# Comparing nanobody variants against a DUF3764 protein

The target is a DUF3764 domain-containing protein from Synechococcales.

Target sequence: MVILSGRPFPRLLVETHVLTFRITTPFDEWAKTYDGSTDLQKAAGITSLYRGVSKDDPSRCCAVMQAEAGVMERFIADNAELIASSGHVLESTTAQVFLDHA

Starting nanobody, numbered sequentially along the chain: DVQLVESGGGLVQPGGSLRLSCAASGFTSSLFAMGWFRQAPGKEREFIGAIFLIIGMTYYAVSEKGRFTISRDNSKNTLYLQMNSLRPEDTAVYYCAAGRDGEGAYDPENYDYWGQGTLVTVSS

The two are predicted to dock like this:
């Protein structure tokens, strides 16, 4: 049950963030840590849509997440040490933002 | 307070390259992010890209991927915009911006400080 159920509380500006980054751990180990953070992500208002590894480079990953403006940036800044402990190389992270409306 | 000064603009031929610099001074330890915007005559200010200073993460407008690169020097007080394969459509005033909080990178209203702008003209 999401915050929209039973309440007139529309989400005005949902952003989809496509992140690519490098990892220093094997993908399966990184993925377990990532998947284990799902509750922390949800508590911050982030919905995880996808996580995967490059077909050509096993050290490169992609994650796709949805949140309101500013939420992803703050979450990463607030949890930088935890994210880095998974093997995620923070400075390698690039992102592009998409909207599901115009 | 924070002051931002852009430099490096000028006239360049199509297909050329240009590197813009943004020198930040003042109370820069409070900054969360720095970014680049541009504004062509008669158009709204357009997001190019940004860097989040604590973690070094970058965001780029989809339309600029592969041609423009944001970087910073070792002191982290100077932000660069490397622009390659320039086109006449890139003609604009380019602005450096900085913000104190982690609001979304794309919206100019989320940036508290702005430089004066530097003109880039791409013309044959």
């Amino acid at each position: 049950m999401v915050i929209l159920s039973g309440r007139p509380f529309p989400r005005l500006l949902v952003e989809t963030h496509v992140l690519t980054f490098r990892i220093t751990t094997p993908f399966d180990e990184w993925a377990k840590t990532y998947d284990g953070s799902t509750d922390l992500q949800k508590a911050a208002g982030i919905t995880s849509l996808y996580r995967g590894v490059s077909k050509d480079d096993p050290s490169r990953c992609c994650a796709v997440m949805q949140a309101e403006a500013g939420v992803m940036e703050r979450f990463i800044a607030d949890n930088a040490e935890l994210i880095a402990s998974s093997g995620h190389v923070l400075e390698s992270t690039t992102a592009q933002v998409f909207l599901d409306h115009a | 307070d924070v002051q931002l000064v852009e430099s490096g603009g000028g006239l360049v031929q199509p297909g050329g390259s240009l590197r813009l610099s943004c020198a930040a001074s003042g109370f820069t330890s409070s900054l969360f992010a720095m970014g680049w915007f541009r504004q062509a005559p008669g158009k709204e200010r357009e997001f190019i890209g940004a860097i989040f200073l604590i973690i070094g993460m970058t965001y780029y407008a989809v339309s600029e991927k592969g041609r423009f690169t944001i970087s910073r020097d070792n002191s982290k007080n100077t932000l660069y915009l490397q622009m390659n394969s320039l086109r006449p459509e890139d003609t604009a005033v380019y602005y450096c911006a900085a913000g104190r909080d982690g609001e979304g990178a794309y919206d100019p209203e989320n940036y508290d400080y702005w430089g004066q702008g530097t003109l880039v003209t791409v013309s044959s």

Every structure and binding outcome here comes from computational prediction, not measurement.

## Trial 1

Q: With the starting nanobody as the reference, what does E103G in its CDR3 loop do?

A: Predicted affinity is higher, and this variant becomes the reference. The glutamate only grazes target G70 and E73, while glycine grazes these and R74. Removing a negative charge near the acidic E73 may explain the gain.

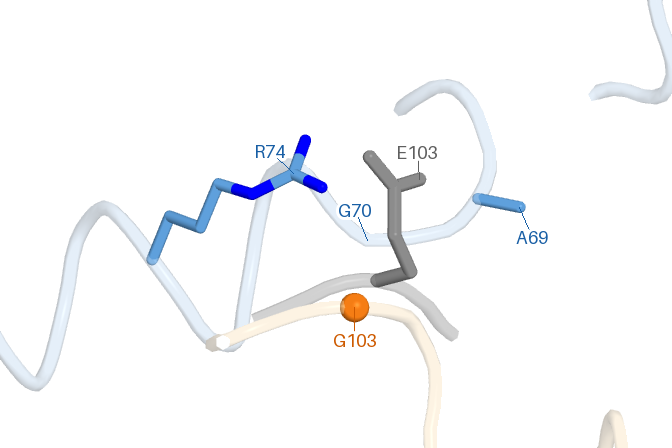
E103G near target A69, G70 and R74, with the old side chain in gray, the new in orange and target residues in blue. The close-ups each come from a single predicted structure, whose polar contacts are dashed; the description keeps to bonds found in a majority of the models.

## Trial 2

Q: How does the binder respond to A105K in CDR3?

A: It is far less likely to bind, by the model. The alanine's backbone hydrogen-bonds to target E73, but the lysine variant cannot be placed reliably. A long side chain may not fit here, even one whose charge complements E73.

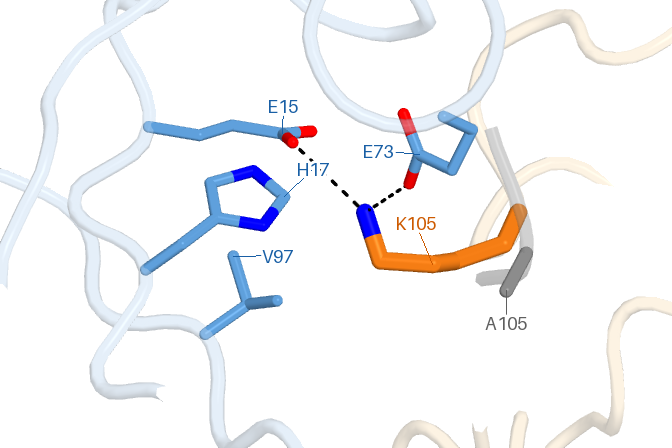
A105K with target E15, H17, E73 and V97.

## Trial 3

Q: What follows from F52R in the binder's CDR2 loop?

A: The swap is predicted to impair binding. Arginine rests against target E73, as phenylalanine does, but binder M57 loses contact with target L19. The hydrogen bonds from binder Y59 to target H17 and from binder A105 to target E73 also disappear. A charged residue here seems to unsettle its neighbors.

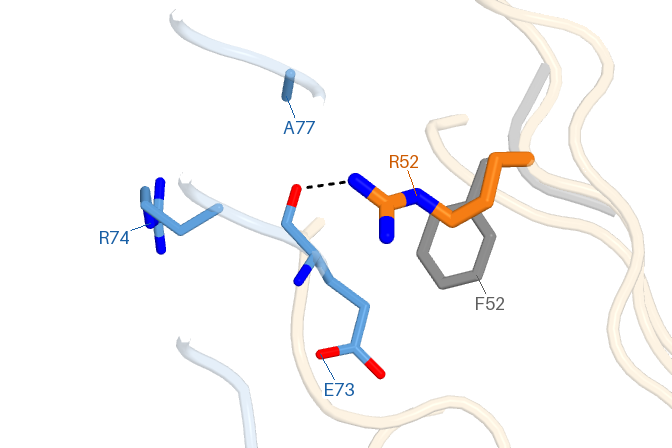
F52R with target E73, R74 and A77.

## Trial 4

Q: Y106F removes a hydroxyl from CDR3. What is the effect?

A: Predicted affinity is far lower. The tyrosine lies against target V97 and hydrogen-bonds to its backbone, whereas phenylalanine yields no dependable complex. Since only the hydroxyl differs, that bond probably anchors the loop to the target strand.

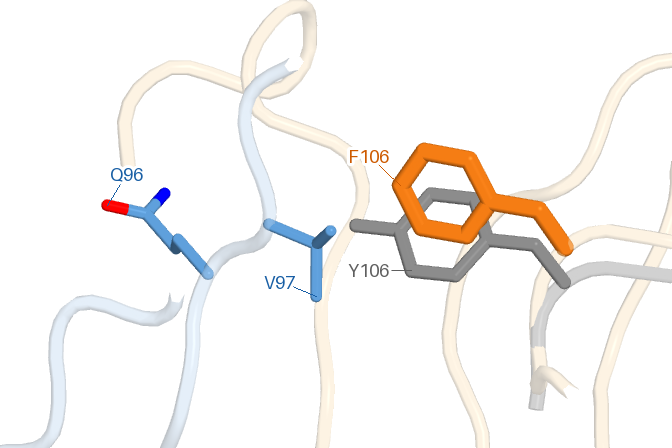
Y106F with target Q96 and V97.

## Trial 5

Q: How do F52N and M57S fare together in CDR2?

A: The variant is predicted to bind far worse. In the reference, F52 meets target E73, and M57 nestles among target L19, I76 and T93. With two small polar replacements, the binder's position becomes uncertain. Lost hydrophobic contact is a plausible cause, though the trial cannot separate the swaps.

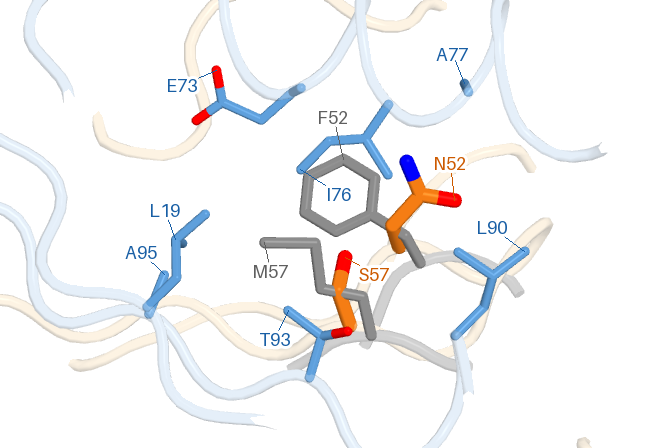
F52N and M57S with target L19, E73, I76, A77, L90, T93 and A95.

## Trial 6

Q: What happens with L53V and I54T, also in CDR2?

A: The pair is predicted to improve binding, and both swaps join E103G in the reference. Neither position touches the target consistently, before or after. The contacts do not explain the gain, and neither swap can be credited alone.

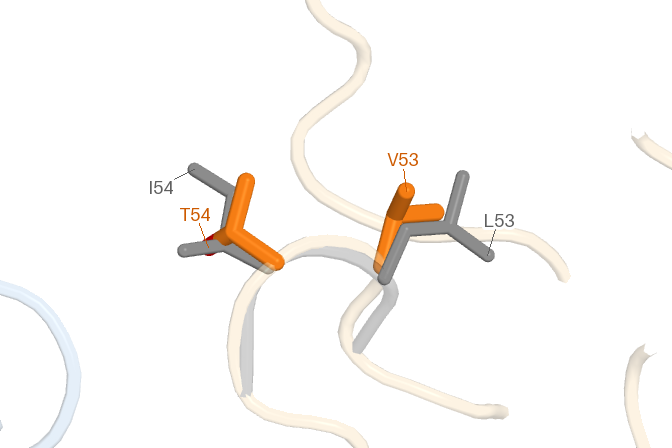
L53V and I54T, with no target residue close enough to draw.

## Trial 7

Q: What comes of combining M57I in CDR2 with G103M in CDR3?

A: Predicted affinity is about the same, so the reference stays. Isoleucine keeps the contacts with target I76 and T93 and trades L19 for L90, while binder T58 loses a hydrogen bond to the backbone of target T93. Binder M103 only brushes target G70 and E73. Position 57 stays hydrophobic and position 103 uncharged, which may be why the pair is tolerated.

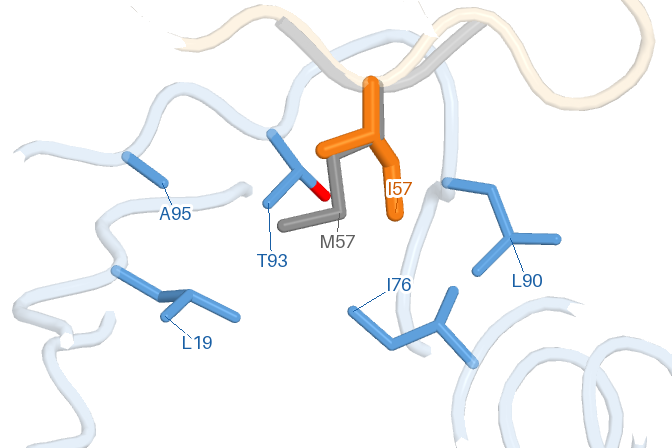
M57I with target L19, I76, L90, T93 and A95.

## Trial 8

Q: Y59F in CDR2 and Y106W in CDR3 exchange tyrosines for other aromatics. What is the result?

A: By the model, binding is much less likely. In the reference, Y59 hydrogen-bonds to target H17, and Y106 to the backbone of target V97. The variant lacks both hydroxyls and has no reliable docked position, suggesting that aromatic bulk cannot replace this pair of tyrosines.

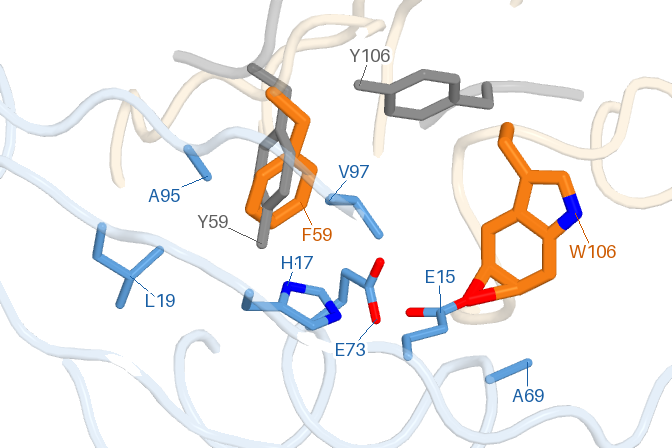
Y59F and Y106W with target E15, H17, L19, A69, E73, A95 and V97.

## Trial 9

Q: How does the binder take F52K together with G56N in CDR2?

A: It is predicted to bind far worse. Before the swaps, F52 leans on target E73, and G56 skims target L90, E91 and T93. Afterward, the complex is too uncertain for contacts to be read. Charge at position 52 is a suspect, given trial 3, but this pair alone cannot settle it.

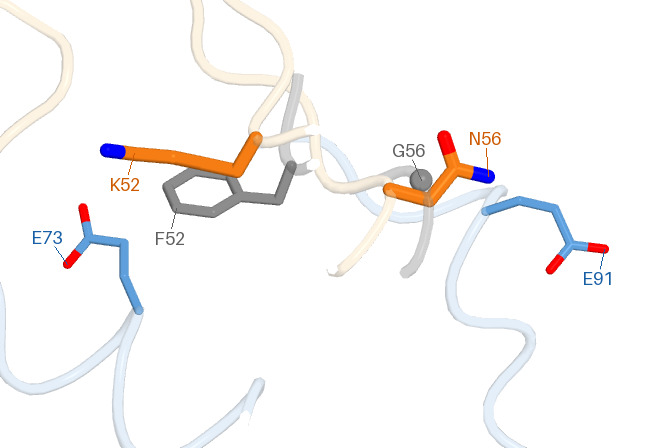
F52K and G56N with target E73 and E91.

## Trial 10

Q: What does F52I do in CDR2?

A: Predicted affinity is far higher, and the swap enters the reference. Isoleucine keeps the contact with target E73, and the backbone of binder G102 gains a hydrogen bond to target R74. A smaller side chain that remains hydrophobic may let CDR3 settle against this target helix.

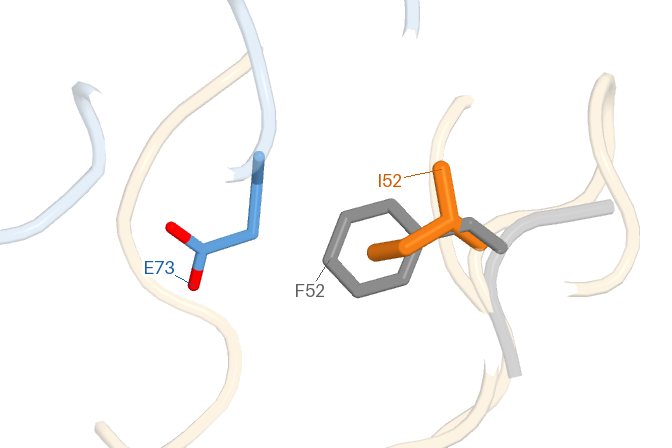
F52I with target E73.

## Trial 11

Q: What about G56N in CDR2 by itself?

A: Predicted binding is essentially unchanged, and the swap is not kept. Asparagine makes firmer contact with target E91 in place of glycine's glancing ones, to no evident benefit. This points toward F52K as the problem in trial 9, although the reference has since changed.

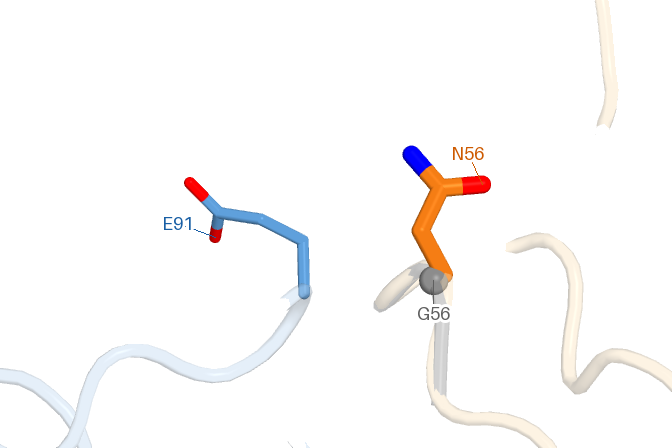
G56N with target E91.

## Trial 12

Q: How does M57N in CDR2 compare with the reference?

A: This variant is far less likely to bind, by the model. Methionine reaches target L19, I76 and T93, but asparagine retains only T93. A short polar amide appears poorly suited to the hydrophobic patch that isoleucine can still engage in trial 7.

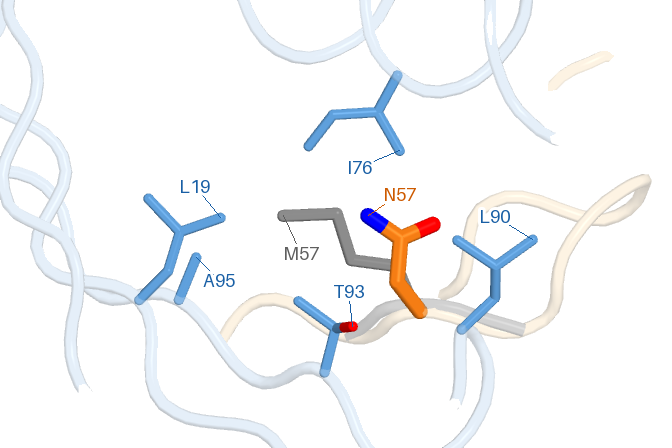
M57N with target L19, I76, L90, T93 and A95.

## Trial 13

Q: G102W and G104K give side chains to two CDR3 glycines. What follows?

A: Together they are predicted to impair binding severely. Tryptophan lies against target G70 and R74, and lysine against target A69, but the backbone hydrogen bond from position 102 to R74 is gone. Binder Y106 switches its hydrogen bond from target V97 to E15, while binder F32 and I55 lose contact with target E73 and A77, respectively. The added bulk seems to gain contacts at the cost of more useful ones.

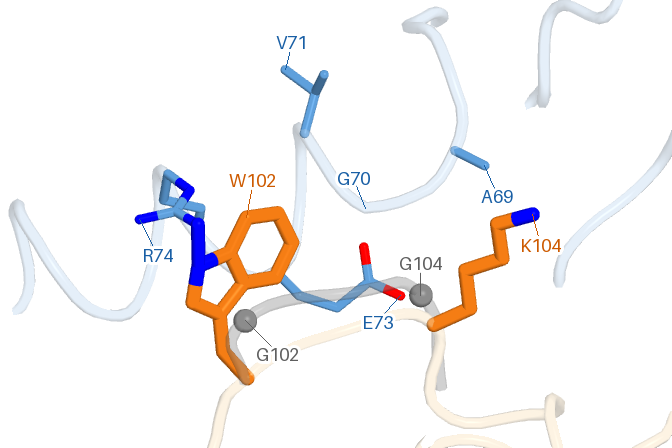
G102W and G104K with target A69, G70, V71, E73 and R74.

## Trial 14

Q: What is the effect of Y59F alone in CDR2?

A: Predicted affinity is lower. The ring still sits among target H17, E73, A95 and V97, but the hydrogen bond to H17 is lost, as is binder M57's contact with target L19. The hydroxyl probably helps position this stretch of CDR2. The larger drop in trial 8 suggests that Y106W adds harm there, albeit on a different reference.

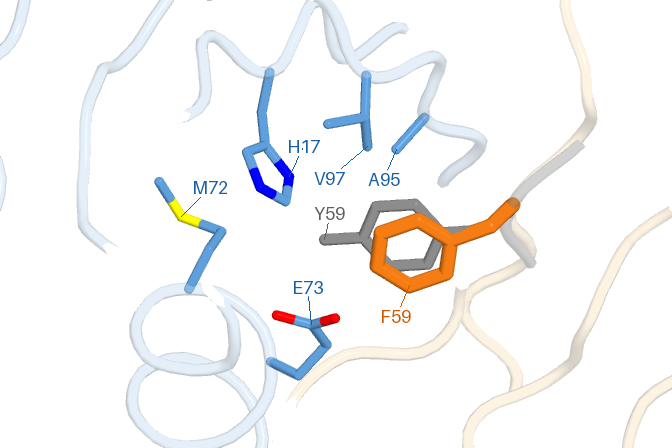
Y59F with target H17, M72, E73, A95 and V97.

## Trial 15

Q: G102P puts a proline into CDR3. How does it fare?

A: The variant is predicted to bind about as well, so the reference keeps glycine. Proline preserves the backbone hydrogen bond to target R74 and also rests against that residue. Keeping the bond may matter more than keeping glycine's flexibility.

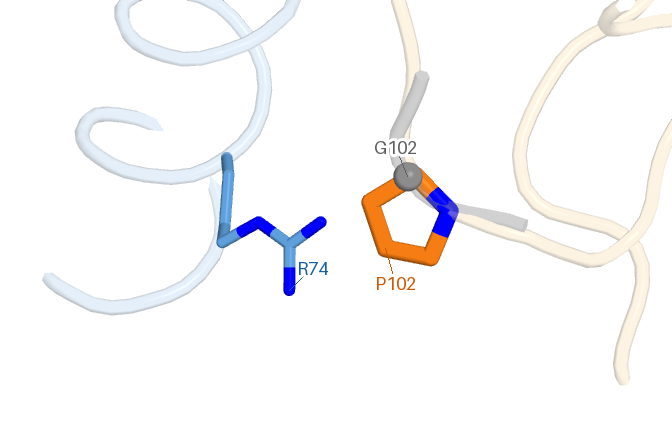
G102P with target R74.

## Trial 16

Q: What does G104K do by itself in CDR3?

A: It is predicted to impair binding. Glycine lightly touches target A69, G70 and E73, whereas lysine presses against A69 alone. The contacts give no clear cause, though the loop may need a small or flexible residue here. The drop is milder than in trial 13, implying that G102W contributes to that result.

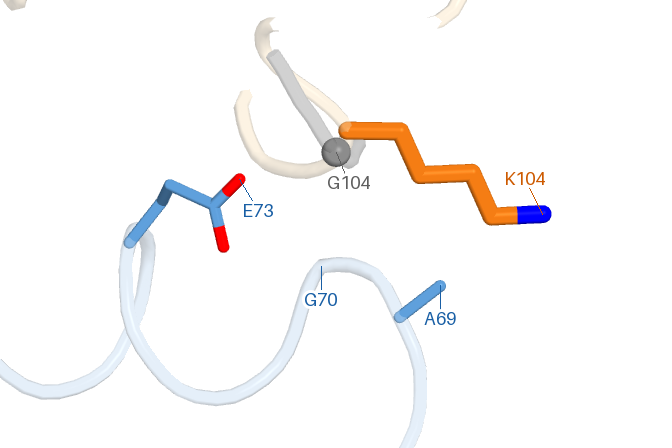
G104K with target A69, G70 and E73.

## The best design and what the target wants

The best design is the variant from trial 10, carrying F52I, L53V, I54T and E103G. It is predicted to bind far better than the starting nanobody, and its interface is modelled with confidence.

Final sequence: DVQLVESGGGLVQPGGSLRLSCAASGFTSSLFAMGWFRQAPGKEREFIGAIIVTIGMTYYAVSEKGRFTISRDNSKNTLYLQMNSLRPEDTAVYYCAAGRDGGGAYDPENYDYWGQGTLVTVSS

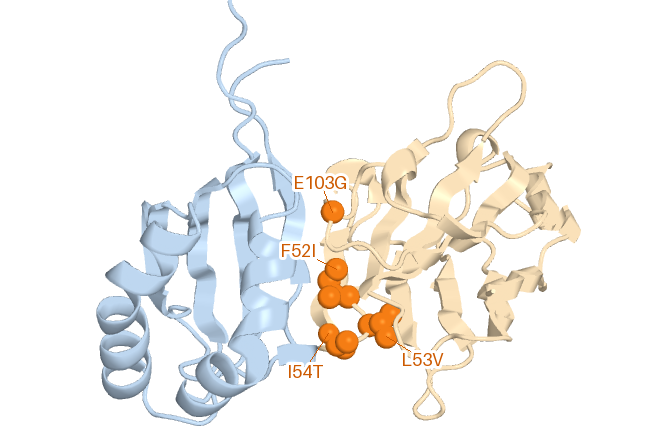
The whole final complex, with the target in pale blue, the binder in pale orange and side chains that differ from the start as orange spheres.

The predictions favor a binder that engages both the target's strands and the helix bearing E73. Along the strand side, binder T58 and Y60 pair backbone to backbone with target A95, T58 also pairs with the adjoining T93, and binder V62 meets target Q96 and F98. Tyrosine is preferred at binder positions 59 and 106, where it hydrogen-bonds to target H17 and the V97 backbone. Even phenylalanine lowers predicted affinity at either position.

Against the helix, where binder F32 and I55 also lie, the predictions favor hydrophobic side chains: isoleucine at 52, and methionine or perhaps isoleucine at 57. In CDR3 they favor glycine or proline at 102, an uncharged residue at 103, glycine at 104 and alanine at 105, with backbone hydrogen bonds to target R74 and E73 intact. Binder V53 and T54 are favored as a pair, despite making no steady target contact.

The predictions argue against polar or charged residues at binder position 52, small polar ones at 57, glutamate at 103, lysine at 104 or 105, and probably tryptophan at 102. Although target E73 is acidic, every variant that adds a positive charge near it is predicted to bind worse.